How does an antibody hold a surface that is charged in one place and greasy in the next? Our site, on the antitoxin HicB from Rothia, posed that problem with an acidic loop, a stretch of strand and a partly hydrophobic helix.

The target sequence, possibly a single domain, was: MSIPREKLYTYRVEWSEEDQEFVGTVAEFPSLSCLADSSLDALSGIQQVVLQAIDILEEEGKPVPEP

The starting antibody Fv was: VH: QVQLVQSGAEVKKPGASVKVSCKAFGYTFTSAKIHWVRQAPGQGLEWVGWIKPSSGYTKYAQKFQGRVTMTRDTSISTAYMELSRLRSDDTAVYYCARLPKRTNILALDVWGQGTMVTVSS VL: DIQMTQSPSSVSASVGDRVTIACRASQDINGYLNWYQQRPGKAPQLLIYAAEFLLSGVPSRFSGSGSGTDFTLTINSLQPEDFATYYCQQGYSSSLTFGGGTKLEIK

Predicted structure:
């Protein structure tokens, strides 16, 4: 079994006092984030956002950042 | 299927207050912040503030501090914005809009139809 | 507050034209820039999030780009339904701010 592509990126989760949420971010896609009420949900959420972004970039023929 | 439905148009005199409602359908109301954005006739979009329905926390644009109150009733999936001490330059369409968790940075993906508030003497 | 400056304020164009709309932030917003389309008499609709990502169902003739403080929306081969007002919005601060809008009119 291979590791799903979206899990190979570098993720970070932080609490945002301004947003009153946990914020998941990813180094390779600096413009993407996901907000959630728990750290685990923020991590799983940002991974899903990345998967959707990869699909969009591939459909448009744009380059996808490498992990 | 996901939608926000707002209360009807209001005509008010200067100095009065107005309370606009925004009812959510097709999603879990407490899963997303509700933002309020207004648009004066022929003008651009102006952010008023947000409410987090799960906690009741609010944040208001500095311009509206002291005049705006945002509340919600989770039992009927409804958010409210009340603006007091109305002036003629508060005449605008007031929109509610959803900030979803999990998919977008601070982007408003679903908008209500708007509520026209007219302030005239 | 983060100030958003859009240019031009209006543009006249023909069906089939390519149009570019600019948006500048008063500070680096880390690519947290969203674009909305507003047709006359309607609520705004989200078009592009995070500078470059099309919302599902948005035609591929729309594209977004930019980083730091400078962002663009490009519409290739304008269609009749594209004549509307376009707004940029920073999503870096939870105190959202919008650009002044760009009205796209038929020539």

Binder residues are labelled heavy or light and numbered sequentially along each chain, without an antibody numbering scheme. Every structure and every effect came from a computed prediction of the interface, not from measurement.

## Light G31E

We began with light G31E in CDR-L1. The starting design had no reliable pose, so the glycine's contacts were unknown. The G31E form was predicted to grip the target just as tightly. Its pose was also uncertain, and the start remained the parent sequence, the one on which the next variant was built.

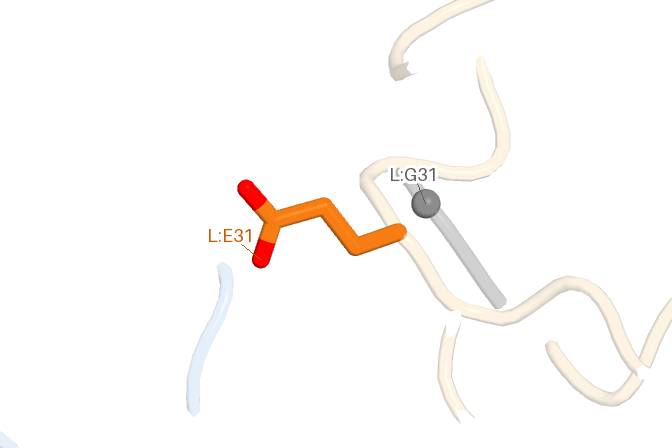
Light G31E is shown with the old binder laid onto the new pose, old residue gray and new orange, and no target residue (blue in other close-ups) near enough to draw. Dashes in these pictures mark polar contacts in a single prediction; only those that persist from model to model count as bonds in the text.

## Light Y32K

Next door, light Y32K replaced a tyrosine whose contacts were equally unknown. Predicted binding improved, and this became the parent sequence. The complex now had a credible pose, with light Lys32 against target Ser31. A flexible, positive side chain may have suited this polar patch of an acidic target.

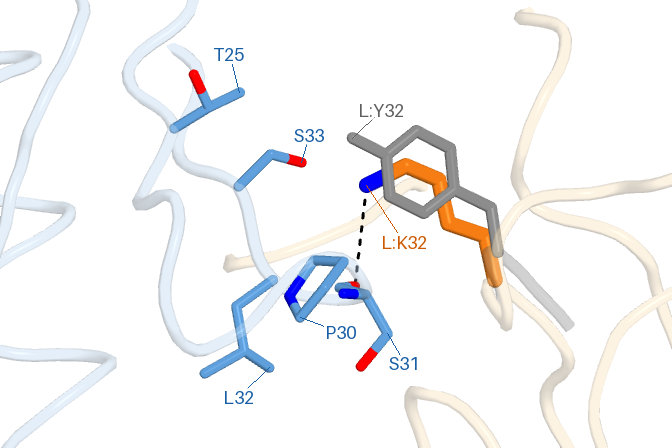
Light Y32K is shown with target Pro30, Ser31 and Ser33.

## Light N30S

Light Asn30 grazed target Pro30 and Ser31. In the model, N30S left the binder on par with the parent sequence, and it was not kept. Serine made the same marginal contacts, suggesting that the amide added little.

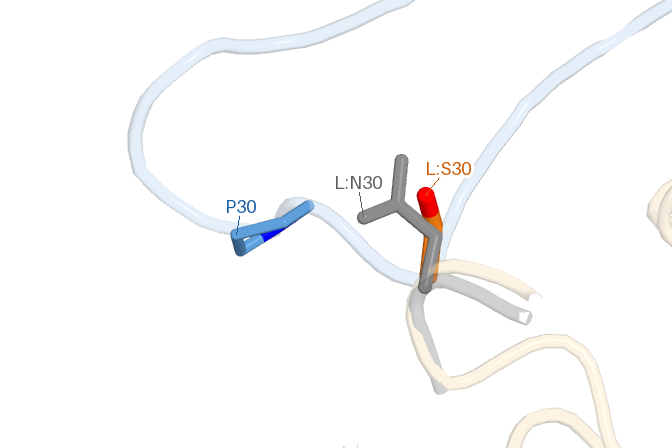
Light N30S is shown beside target Pro30.

## Heavy R102K

In CDR-H3, heavy R102K replaced an arginine that lay against target Cys34 and Gly45 and formed a salt bridge with Asp41. The lysine form was expected to hold on just as tightly, so arginine stayed. Lysine lost the bridge and made only glancing contacts, which suggested that this ion pair was dispensable here.

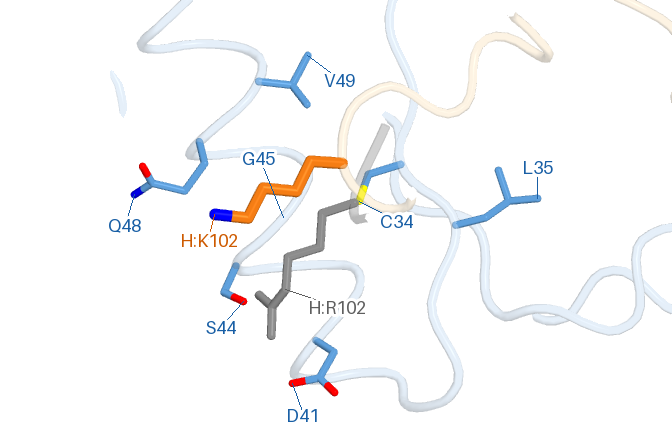
Heavy R102K is shown with target Cys34, Asp41 and Gly45.

## Heavy K33Y

Heavy Lys33, in CDR-H1, hydrogen-bonded to the backbone of target Asp19 and rested on Glu21. After K33Y, modelled binding remained comparable, and the parent sequence stood. Tyrosine kept both contacts and reached target Leu35, while heavy Lys101 gained salt bridges to target Glu21 and Asp37, perhaps offsetting the lost charge.

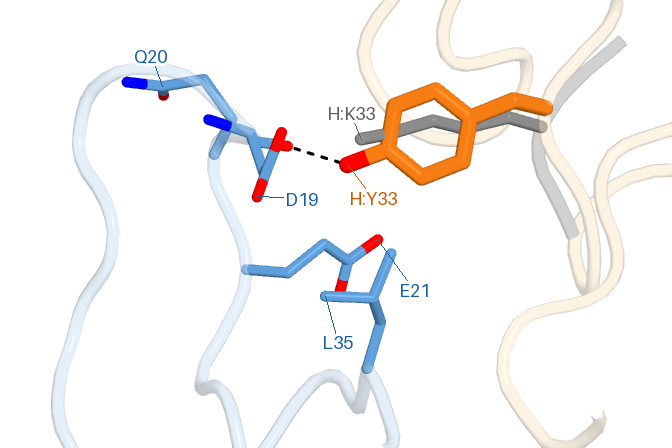
Heavy K33Y is shown with target Asp19, Glu21 and Leu35.

## Light G31R/S93L

Light G31R/S93L changed a glycine that skimmed target Ser31 and a CDR-L3 serine that skimmed target Glu18. The pair was predicted to make the binder inferior to the parent sequence and was dropped. Both new residues stayed peripheral. Light Ser94 gained a backbone hydrogen bond to target Glu18, but light Lys32 lost its packing against target Ser31. Neither mutation could be blamed alone.

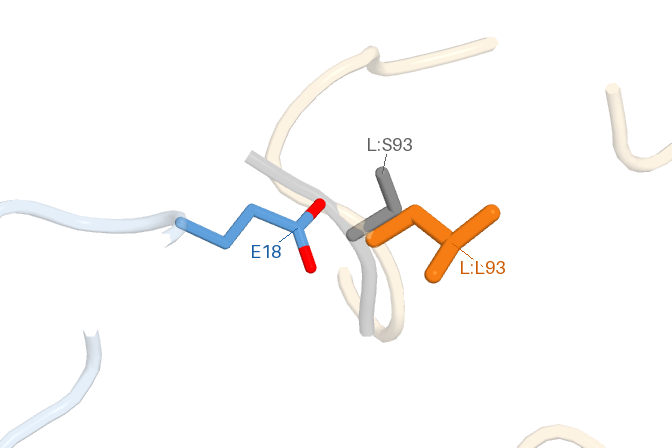
Light S93L is shown beside target Glu18.

## Heavy N104A/light N30S

This variant combined heavy N104A, at a CDR-H3 asparagine loosely touching target residues Ser31 through Cys34, with light N30S, near target Pro30 and Ser31. It gripped more tightly in the prediction, and both mutations entered the parent sequence. The backbone of heavy Ala104 now hydrogen-bonded with target Ser33, and heavy Lys101 gained a salt bridge to target Asp37. Since N30S alone had been neutral, alanine probably deserved the credit, its small size perhaps letting the main chains meet.

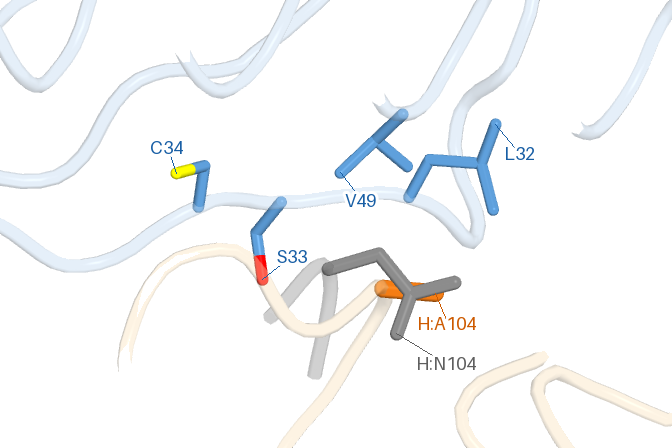
Heavy N104A is shown with target Ser33, Cys34 and Val49.

## Light K32Y

Light K32Y put tyrosine back where lysine lay against target Ser31. Computed binding deteriorated, and lysine was retained. Tyrosine also packed there, so the contacts did not explain the difference, but both directions of this swap favored lysine.

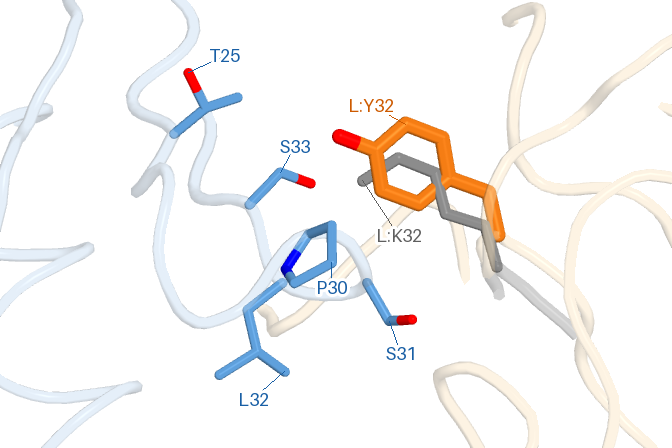
Light K32Y is shown with target Pro30, Ser31 and Ser33.

## Heavy K52S

In CDR-H2, heavy Lys52 formed salt bridges with target Glu21 and Asp37 and a hydrogen bond to the Gln20 backbone. K52S left the binder inferior in predicted binding and was set aside. Serine made no lasting contact, presumably being too short and lacking the charge. New bonds elsewhere, including a bridge from heavy Lys33 to target Glu21, apparently could not compensate.

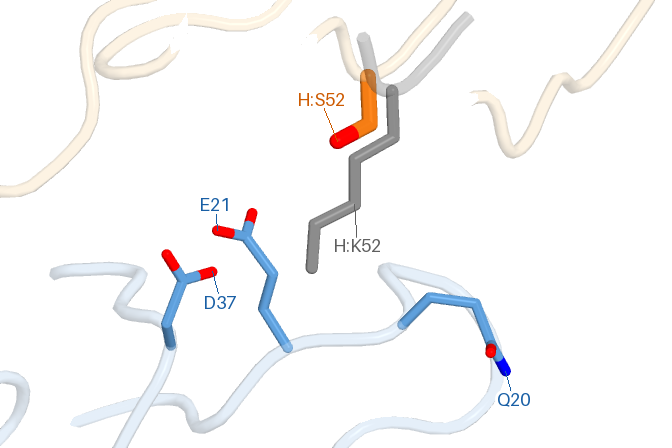
Heavy K52S is shown with target Gln20, Glu21 and Asp37.

## Heavy K33Y in a different background

Heavy K33Y came up again, with the lysine still contacting target Asp19 and Glu21. This time the tyrosine form was predicted to grip less tightly, and lysine stayed. Tyrosine again reached target Leu35, but despite gains in CDR-H3, heavy Trp50 lost its packing on target Asp19. That loss may explain why a once neutral mutation now carried a cost.

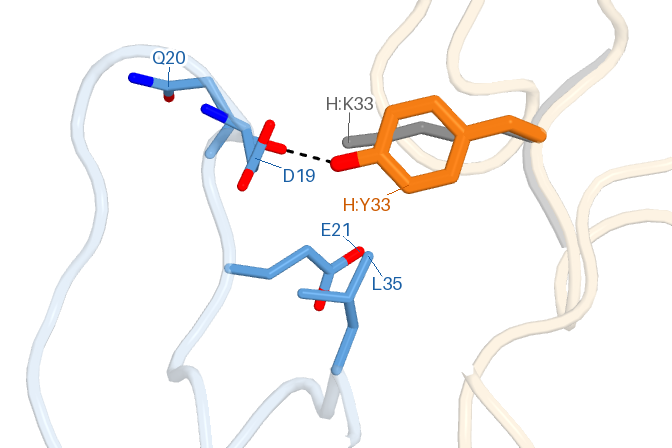
Heavy K33Y is shown among target Asp19, Gln20, Glu21 and Leu35.

## Heavy I105L

Heavy Ile105, in CDR-H3, brushed target Ser31, Leu32 and Ser33. Predicted binding after I105L remained comparable, leaving the parent sequence unchanged. Leucine made a main-chain hydrogen bond with target Ser33, a reminder that an added bond need not bring a net gain.

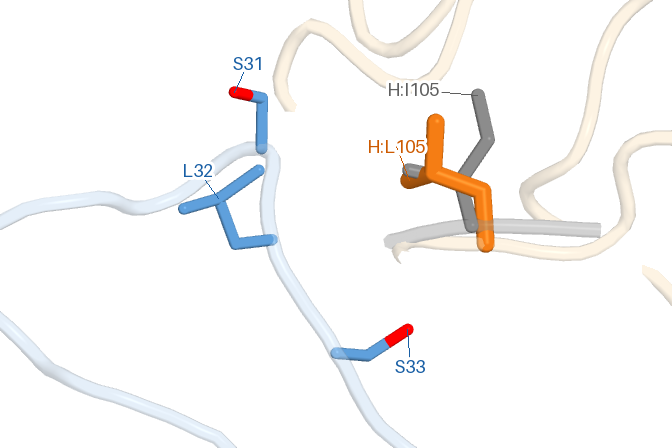
Heavy I105L is shown with target Ser31, Leu32 and Ser33.

## Heavy T103Y

In the same loop, heavy Thr103 lightly touched target Ser33, Cys34 and Val49. T103Y was modelled as on par with the parent sequence and was not adopted. Tyrosine only skirted target Ser33 and Val49, so its ring seemingly found no pocket to fill.

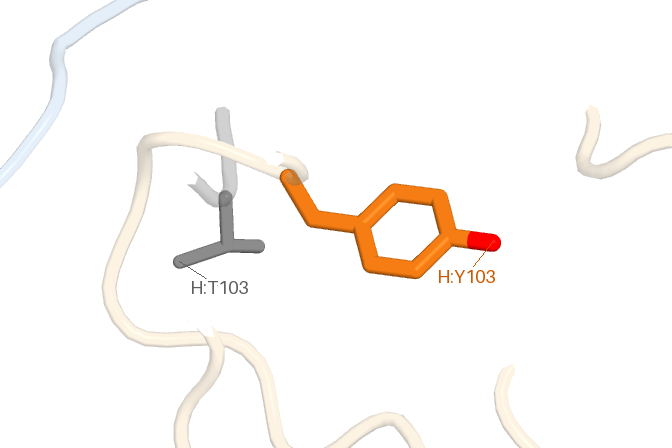
Heavy T103Y is shown with no target residue close enough to draw.

## Heavy L99F

Heavy L99F enlarged a CDR-H3 leucine that just reached target Leu35. The phenylalanine form was predicted to grip more tightly and became the parent sequence. Its own contact stayed slight, but heavy Lys33 gained a salt bridge to target Glu21, and heavy Arg102 gained a main-chain hydrogen bond with target Leu35 and packing on Ala36. Meanwhile, the light chain lost packing at target Ser31 and Leu32. The ring may have acted indirectly, by repositioning the loop.

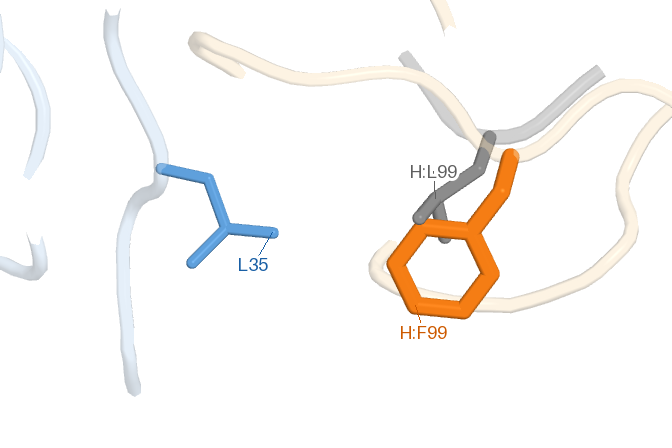
Heavy L99F is shown beside target Leu35.

## Heavy K101R

Nearby, heavy Lys101 bridged target Glu21 and Asp37 and leaned on Leu35. After K101R, computed binding improved, and the mutation was carried forward. Arginine kept those contacts and added packing against target Glu21 and Ala36, while light Lys32 regained target Ser31. The broad, flat guanidinium group probably supplied more surface with the same charge.

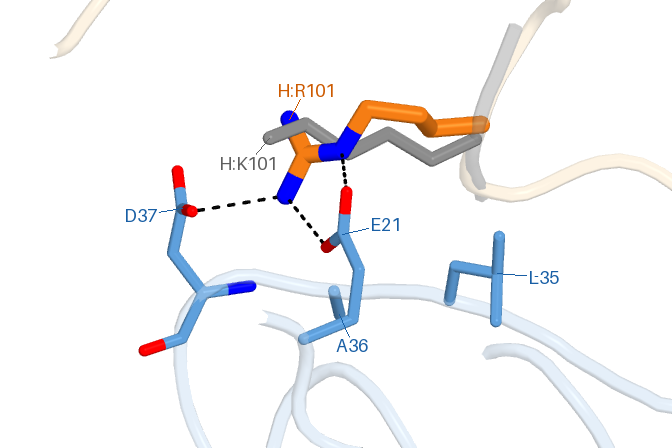
Heavy K101R is shown with target Glu21, Leu35, Ala36 and Asp37.

## Light F53I

In CDR-L2, light Phe53 rested on Ala53 and Ile56 of the target helix. F53I was expected to make the binder inferior to the parent sequence, so phenylalanine stayed. Isoleucine merely grazed target Leu32 and Ile56. Hydrophobicity without the ring's reach was apparently insufficient.

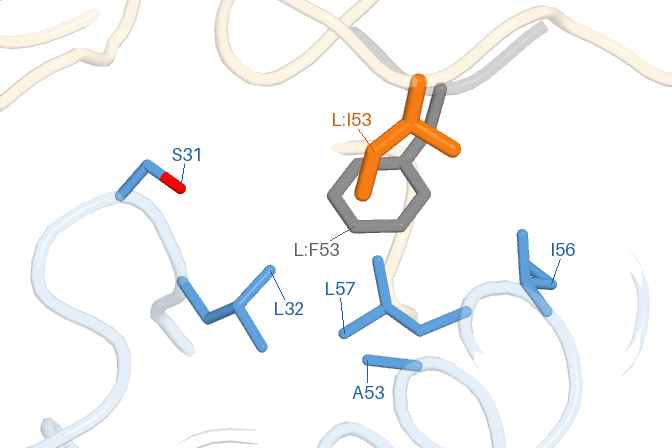
Light F53I is shown with target Leu32, Ala53 and Ile56.

## Light Y49V

Light Y49V altered a framework tyrosine in faint contact with target Ile56. The valine form gripped far less tightly in the model and was discarded. Valine had no steady target contact, although heavy Phe99 now packed against target Leu35. So small a contact loss hardly explained the drop, and the tyrosine may have been supporting neighboring loops.

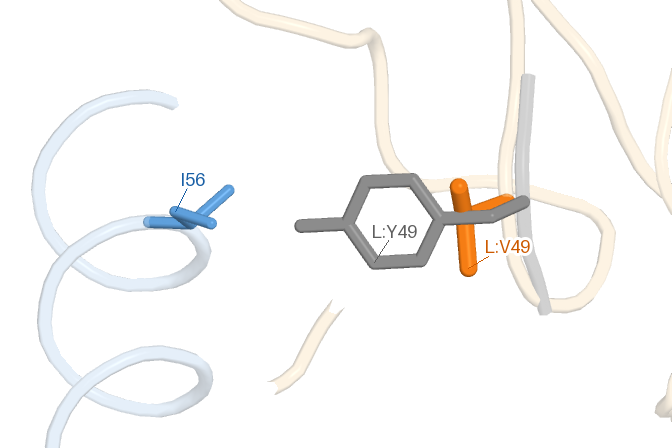
Light Y49V is shown beside target Ile56.

## Heavy R101W

Heavy R101W replaced the arginine that paired with target Glu21 and Asp37 and lay across Leu35 and Ala36. Predicted binding deteriorated sharply, and arginine was retained. Tryptophan made no stable contact, probably because a bulky, neutral ring could not engage the acids as lysine and arginine had.

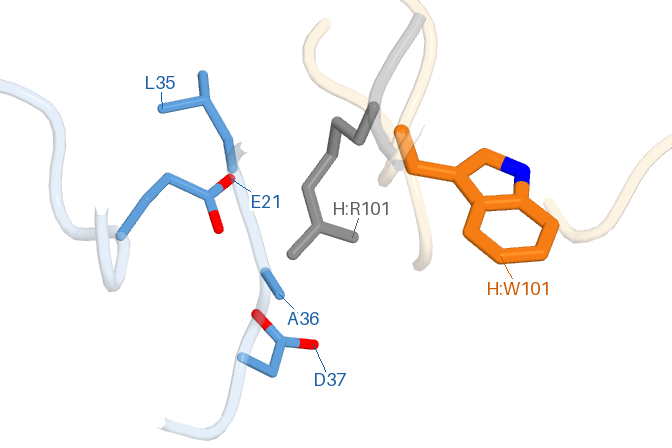
Heavy R101W is shown with target Glu21, Leu35, Ala36 and Asp37.

## Light S93E

Light Ser93 sat at the fringe of target Glu18. S93E left predicted binding on par with the parent sequence and was not kept. Glutamate also made little contact, perhaps sparing it much repulsion, while heavy Arg101 lost its packing on target Ala36.

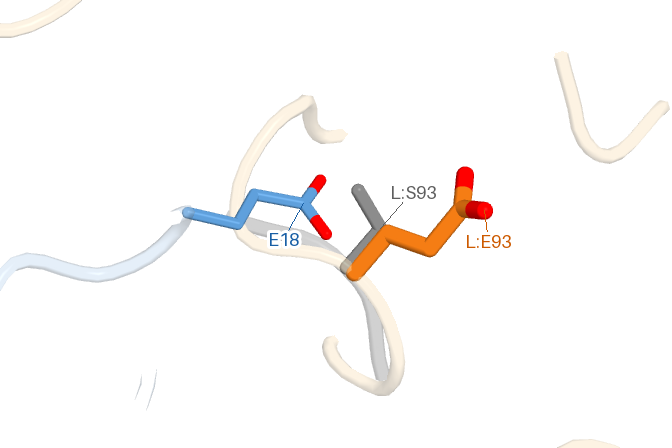
Light S93E is shown beside target Glu18.

## What this target wanted

The best design carried heavy L99F/K101R/N104A and light N30S/Y32K. It had a confidently modelled interface and was predicted to bind far better than the start.

Its sequence was: VH: QVQLVQSGAEVKKPGASVKVSCKAFGYTFTSAKIHWVRQAPGQGLEWVGWIKPSSGYTKYAQKFQGRVTMTRDTSISTAYMELSRLRSDDTAVYYCARFPRRTAILALDVWGQGTMVTVSS VL: DIQMTQSPSSVSASVGDRVTIACRASQDISGKLNWYQQRPGKAPQLLIYAAEFLLSGVPSRFSGSGSGTDFTLTINSLQPEDFATYYCQQGYSSSLTFGGGTKLEIK

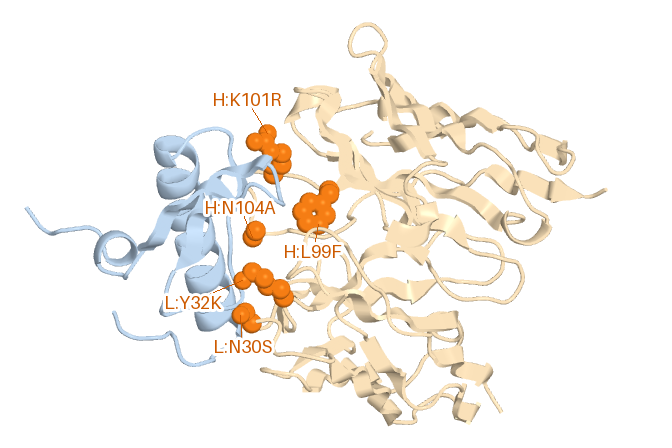
The final complex is shown with the target pale blue, the binder pale orange and side chains that differ from the start as orange spheres.

The predictions favored long, positive side chains around target Glu21 and Asp37: heavy Lys52 and Arg101, supported by heavy Lys33. Along the adjoining target loop, heavy Trp50, Tyr57 and Lys59 and light Ser94 contacted Glu18 through Gln20, though none was varied.

Near the target strand, they favored a small residue, heavy Ala104, which finally packed against target Val49, and an aromatic heavy Phe99, while heavy Arg102 paired its backbone with target Leu35. On the light chain, they preferred Lys32, hydrogen-bonded to target Pro30 and Ser33, and the rings of light Tyr49 and Phe53 toward the target helix.

Changes at light positions 30 and 93 or heavy positions 103 and 105 made little predicted difference on their own. The changes to avoid, by these predictions, were removing the positive charges that faced the acidic cluster and trading those light-chain rings for smaller aliphatic side chains, even where a ring scarcely met the target.